# Side-chain swaps in a minibinder for an Armatimonadota protein

The target was a putative pyridoxamine 5'-phosphate oxidase domain-containing protein from unclassified Armatimonadota.

Target sequence: MTSILTSAEIDRFLSQQRFGRLGVHADGRTYVVPISFVVTAENRLIGQTKAGMKVDMMRANPEVCIETDEIKGIADWTSVIVWGTYKELKGAEANAAMGALIDHLAPLVEETGGGRSPRDVTPREPEGGPQVDIVYEVLITEKTGRSERP

Starting minibinder, 93 residues: SKEIRELEMIREHLIFALAKIMGPDSEDAKKIRRLLEISNDENFPETSDKILEILEEEEEKTGDDFLFQELVGMFYYLIRNFKEEFEKEKEEQ

In silico complex, binder last:
Amino acid sequence: MTSILTSAEIDRFLSQQRFGRLGVHADGRTYVVPISFVVTAENRLIGQTKAGMKVDMMRANPEVCIETDEIKGIADWTSVIVWGTYKELKGAEANAAMGALIDHLAPLVEETGGGRSPRDVTPREPEGGPQVDIVYEVLITEKTGRSERP
Amino acid sequence: SKEIRELEMIREHLIFALAKIMGPDSEDAKKIRRLLEISNDENFPETSDKILEILEEEEEKTGDDFLFQELVGMFYYLIRNFKEEFEKEKEEQ
């Protein structure tokens, strides 16, 4: 049997999450991709991304959703969906937001012994370094959550 | 300058994160920490370039460490952004 989370339970869960799926829709197309994030006070979700199709779509339609979950087993899970509005950050605001994101994600490296996961080795442009093009926020306007416990 | 003061305000933040990401014994983390500590209005273009080079080398060394790559990219973005704002402010003066 599933349960509906309270607002307080949703906020607590979101504050601990680091990864989820971003849903975007523009020009009749729906797109879902994995993201890393931090949810701060004031219902702000902070992320970073490379430029590309999802950014083009969010610029055309900034209404997005994010799903995040923790699944321990078939009858032991939590899932939260938030809806909100995408906004790109610049200057000092982007720097502060990136700092918060780094603080949230960096401890995971120690917890996982270096964060090992498969990835493709991709050539970079001659002047390029690691590519982060955009720091963004999503101002959360609606939240829902469900869970199941043994 | 404003950019240097902003960097000073978050410097401990960055150093703490570097220790988490690279480990306390990383020579590259030690180099970046030193470069951050000595940065000022006279030397920031040079120190920032050196930090960016180290981060590029670290990203190239890591073949399958997705989280490490992502965090290095975030550091790169911050340093590049501070450098760009610093240069823009000098042109306006």

The site centered on a helical stretch of the target, where nonpolar M98, L101, I102, L105, L108 and V109 lay among polar N95, D103 and E110. Strands bearing S36, Q48 and V135 and a long loop bearing R116, R124 and P130 bordered it. The binder approached mainly through helix 4, with support from helices 1 and 3.

All structures here were modeled, and every binding effect is a prediction, not a measurement. Each design was made from and compared with the best one so far, called the parent.

## E70->M

The swap E70->M, in binder helix 4, was computed to be favorable. Glutamate had hydrogen-bonded to target S36 and Q48, whereas methionine simply rested against S36. Elsewhere, binder F66 gained contact with target R124, and binder N81 and E85 with target G91. The hydrogen bonds may not have repaid the cost of stripping water from a charged group. This design became the parent.

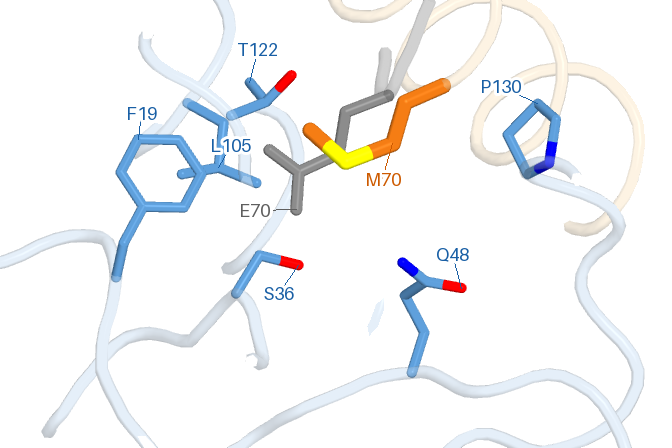
E70->M, with the old side chain gray, the new one orange, and target residues including S36, Q48 and T122 blue. These views use one predicted model apiece and draw its polar contacts as dashes; the text counts only contacts that most of the models share.

## N81->K/F82->P

Farther along helix 4, N81->K/F82->P was computed to be strongly unfavorable, and the binder could not be placed reliably. In the parent, N81 had hydrogen-bonded to target N95 and the G91 backbone, while F82 leaned on N95. Lysine cannot reproduce an amide's bonding pattern, and proline disrupts helices, so either swap could have been responsible.

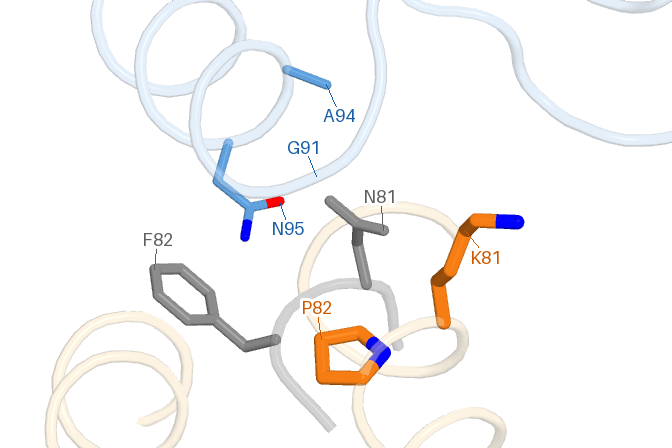
N81->K/F82->P beside target G91, A94 and N95.

## F75->L/L78->Q

The helix 4 pair F75->L/L78->Q was computed to be favorable. Leucine preserved phenylalanine's contact with target I102. Glutamine at 78 still lay against target M98 and replaced simple contact with N95 by a hydrogen bond to its backbone, while binder H13 gained contact with target G99. Glutamine may suit this boundary between polar and nonpolar surface, but neither swap was tested alone. Both were carried forward.

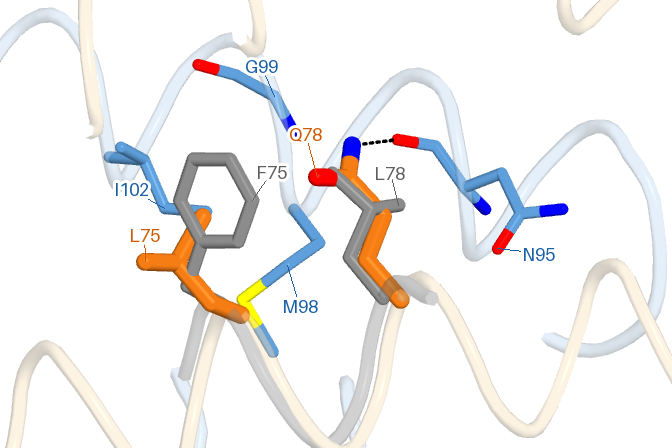
F75->L/L78->Q with target N95, M98, G99 and I102.

## F68->W

An unfavorable effect was computed for F68->W in helix 4. Neither ring made a persistent contact with the target, so the contacts did not explain the result. The parent kept its phenylalanine.

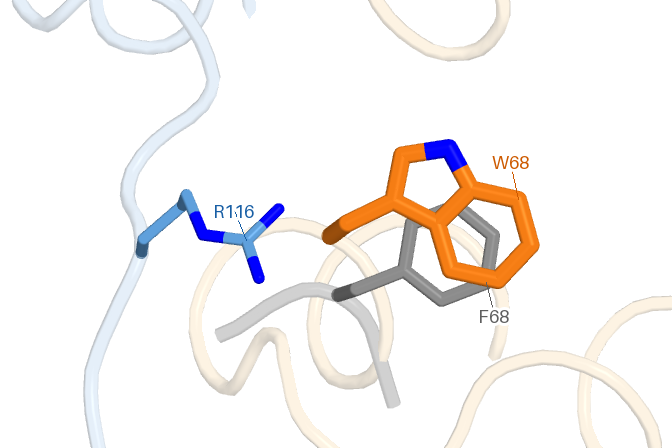
F68->W shown with target R116.

## L67->M/L75->Q

Together, the helix 4 swaps L67->M/L75->Q were computed to be highly unfavorable. Methionine kept target L108 but exchanged V109 for F19. Glutamine only grazed target I102, which leucine had covered, and binder H13 lost target G99. Placing a polar amide opposite isoleucine was a plausible cost, although it could not be separated from the change at 67.

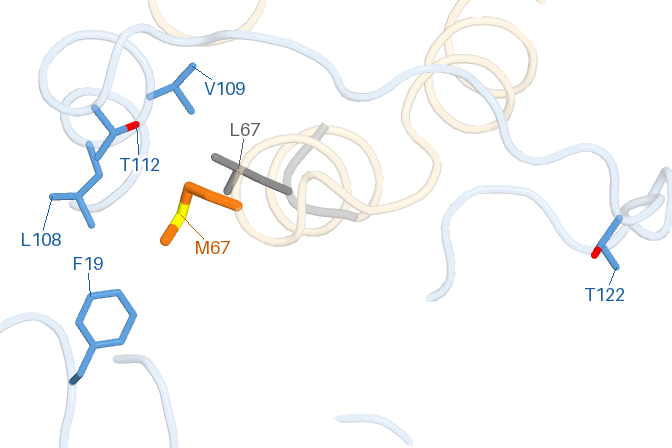
L67->M among target F19, L108, V109 and T122.

## K61->E/M70->D

The design carrying K61->E/M70->D was computed to be strongly unfavorable. Binder loop position 61, previously without a lasting contact, formed a hydrogen bond through its backbone to target R119. Binder M70 had lain against target T122 in this parent, but the shorter aspartate scarcely reached Q48. Binder H13 also lost its hydrogen bond to target D103. Restoring a charge at 70 may have been costly, though the pairing left this uncertain.

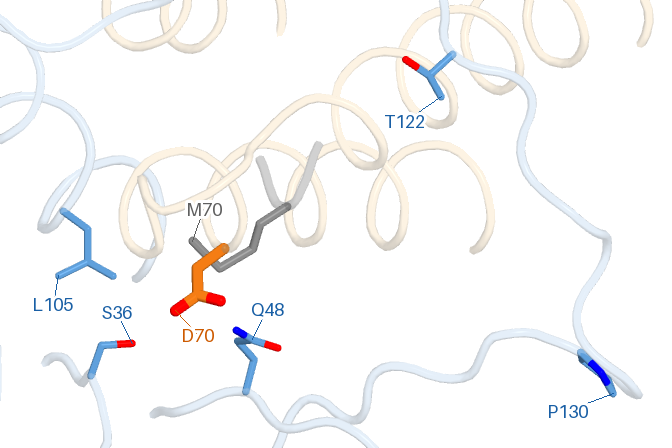
M70->D near target S36, Q48 and T122.

## L67->Y

On its own, L67->Y was computed to be about neutral. Tyrosine retained leucine's contacts with target L108 and V109, extended to F19 and T122, and hydrogen-bonded to the L105 backbone. There was evidently room for a ring, but the added contacts brought no clear predicted gain, and leucine stayed.

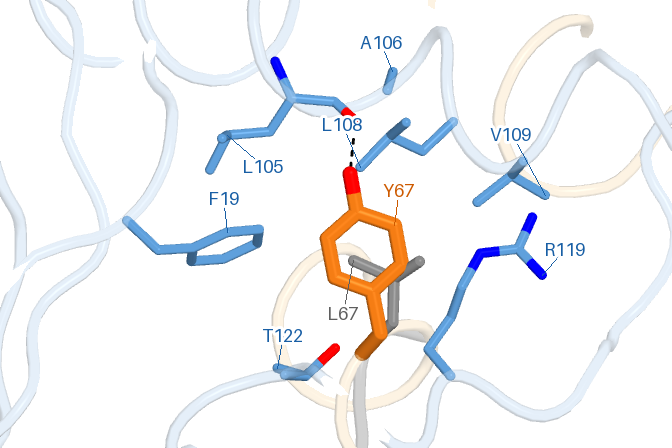
L67->Y with target F19, L105, L108, V109 and T122.

## Y77->M

A strongly unfavorable effect was computed for Y77->M in helix 4. Tyrosine had nestled against target M98, V132 and V135, whereas methionine met D133 in place of V135. Other contacts shifted as well: binder M70 and L71 gained target Q48 and I102, respectively, but binder M74 lost target L105 and binder N81 lost its bond to target G91. A flexible chain seemed a poor substitute for a broad ring on this nonpolar patch.

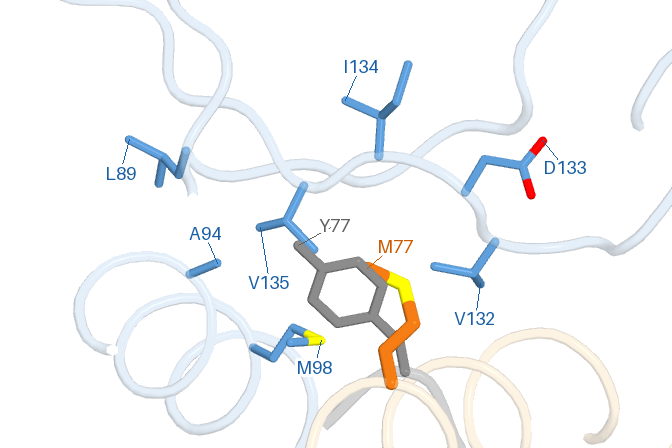
Y77->M beside target M98, V132, D133 and V135.

## Y77->Q

The swap Y77->Q was computed to be highly unfavorable. No dependable bound arrangement emerged, so glutamine's contacts could not be assigned. Being smaller and more polar than tyrosine, it was probably ill suited to covering target M98, V132 and V135.

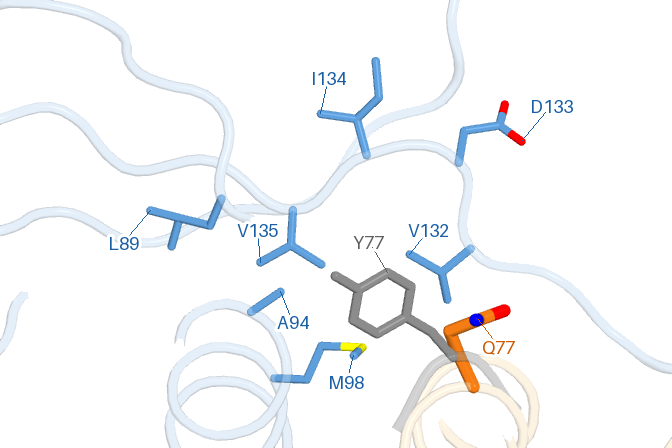
Y77->Q with target M98, V132 and V135.

## A17->G/L71->R

In combination, A17->G/L71->R was computed to be strongly unfavorable and left the binder's placement uncertain. In the parent, A17 of helix 1 had only brushed target I102, while L71 of helix 4 sat against target L105 and A106. Arginine would bring a charge to that nonpolar surface, and glycine could loosen helix 1. Either or both may have mattered.

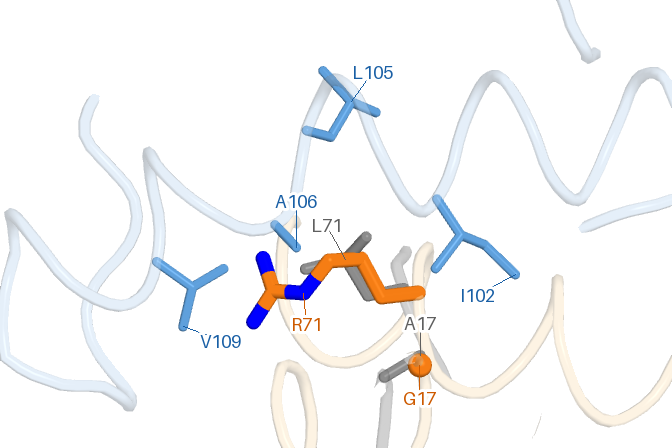
A17->G/L71->R with target I102, L105, A106 and V109.

## M70->H

The single swap M70->H was computed to be very unfavorable. Histidine gave up methionine's contact with target T122 and hydrogen-bonded to S36 and Q48, as the original glutamate had. Taken together, the variants suggested that a flexible nonpolar chain suited position 70 better than a polar group, even one that found bonding partners.

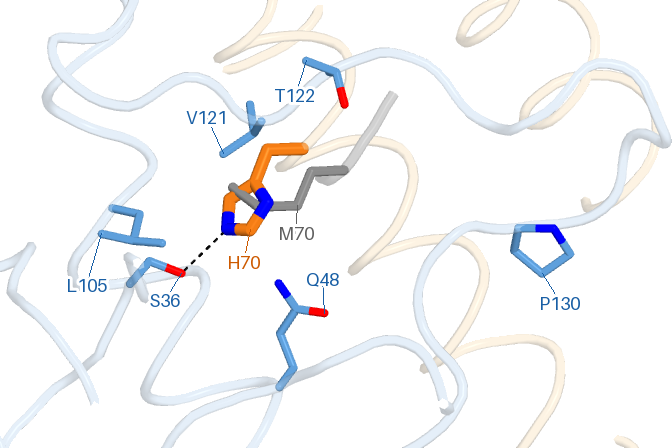
M70->H among target S36, Q48, L105 and T122.

## D64->R

In the binder loop before helix 4, D64->R was computed to be strongly favorable. Aspartate had made only glancing contact with target D120 and R124. Arginine lay against target R116 despite their like charges. Binder D65 also gained a backbone-to-backbone hydrogen bond with target G115, and binder F68 settled against that glycine.

Arginines can stack through their flat guanidinium groups, and better seating of the loop may have outweighed the repulsion. Removing an acid near target D120 could also have helped. This design became the parent.

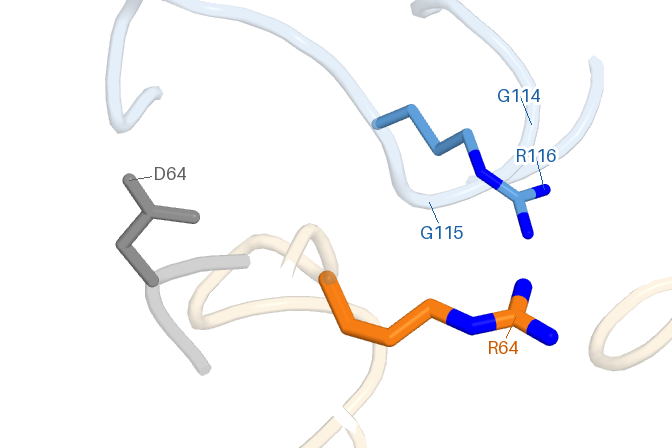
D64->R near target G114, G115 and R116, with the old binder overlaid on the new pose.

## E59->W/Y77->F

The pair E59->W/Y77->F was computed to be unfavorable. In helix 3, tryptophan kept glutamate's contact with target P130 and added G129. Phenylalanine retained tyrosine's nonpolar partners and added target D133. Binder R80 gained a hydrogen bond to the target V132 backbone, but binder D65 lost its bond to target S117, and binder F66 left target T122. The cost could not be assigned specifically to the added bulk or the missing hydroxyl.

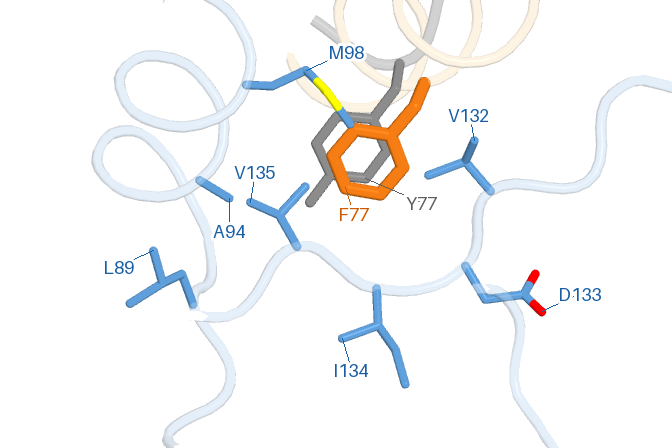
Y77->F beside target M98, V132, D133 and V135.

## A17->K

For A17->K in helix 1, the computed effect was strongly unfavorable. Alanine had scarcely reached target I102 and A106, whereas lysine pressed against I102 and formed a salt bridge with D103. However, binder D65 lost its bond to the target S117 backbone, and binder F82 lost target N95. The long side chain may have nudged the binder out of position, outweighing its local gains.

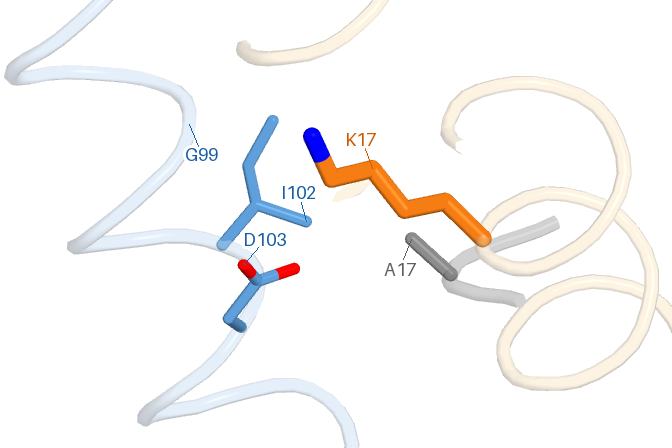
A17->K with target G99, I102 and D103.

## E85->M

Late in helix 4, E85->M was computed to make essentially no difference. Methionine kept glutamate's contact with target G91 and added A92, while binder Q78 fitted more closely against target N95. This edge of the interface appeared to tolerate either side chain, and the parent retained glutamate.

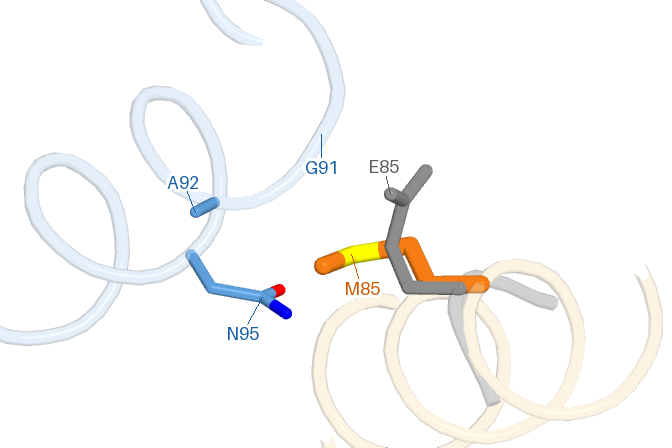
E85->M near target G91, A92 and N95.

## M74->E/Y77->K

The helix 4 swaps M74->E/Y77->K were computed to be highly unfavorable, with no trustworthy model of the complex. Binder M74 had been surrounded by target Q48, M98, L101, I102 and L105, and binder Y77 had covered the adjoining patch. Burying charges on this largely nonpolar surface was probably costly, although the share of each swap was unknown.

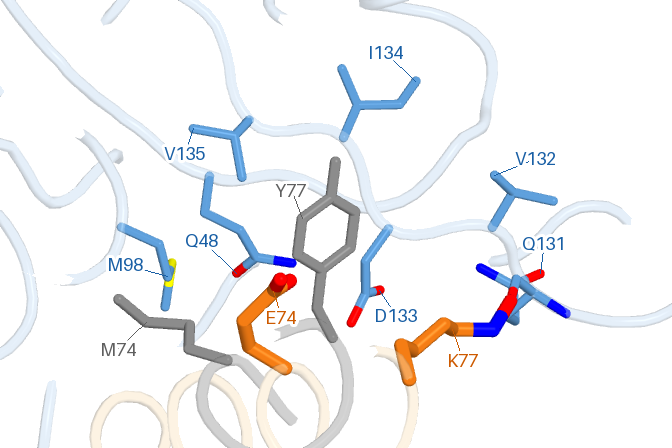
M74->E/Y77->K with target Q48, M98, V132 and V135.

## E59->W/L67->I

An unfavorable result was computed for E59->W/L67->I. Tryptophan reached target R124 and E125 as well as P130, while isoleucine kept target L108 but lost V109. Binder Y76 and R80 gained contacts, but binder D65 lost its bond to target S117, and binder F66 left target T122 and R124. Similar losses in both W59 designs hinted that tryptophan disturbed the fit against the target loop, but it was never tested alone. Neither swap was kept.

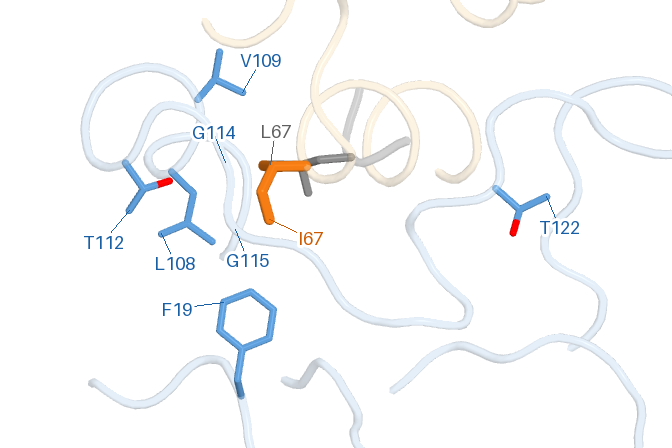
L67->I among target F19, L108, V109 and T112.

## The final design

The best design carried D64->R/E70->M/F75->L/L78->Q. It was computed to be far more favorable than the start, and its interface was predicted with confidence.

Final sequence: SKEIRELEMIREHLIFALAKIMGPDSEDAKKIRRLLEISNDENFPETSDKILEILEEEEEKTGRDFLFQMLVGMLYYQIRNFKEEFEKEKEEQ

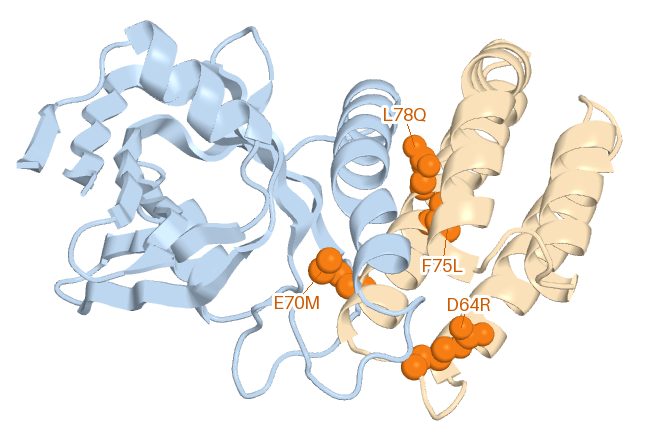
The whole final complex, with the target pale blue, the binder pale orange and side chains that differ from the start as orange spheres.

## What this target wants from a binder

The predictions favored a nonpolar face on binder helix 4, with L67, L71, M74 and L75 covering the target surface from M98 to V109. They favored tyrosine at 77, against target M98, V132 and V135, and methionine over the polar residues tried at 70. Position 67 also tolerated tyrosine.

Around this core, the preferred design used the amides of binder Q78 and N81 to hydrogen-bond with target N95, although Q78 was only tested alongside L75. Binder K20 paired with target E110. Arginine was strongly favored at binder position 64, with neighboring D65 and F66 fitted against the target loop.

The predictions argued against removing the ring at 77 or introducing lysine at 17 or tryptophan at 68. Paired swaps also cautioned, less directly, against charges at 71 and 74, glutamine at 75, proline in helix 4 and tryptophan at 59. An added hydrogen bond or salt bridge was not enough by itself to improve predicted binding.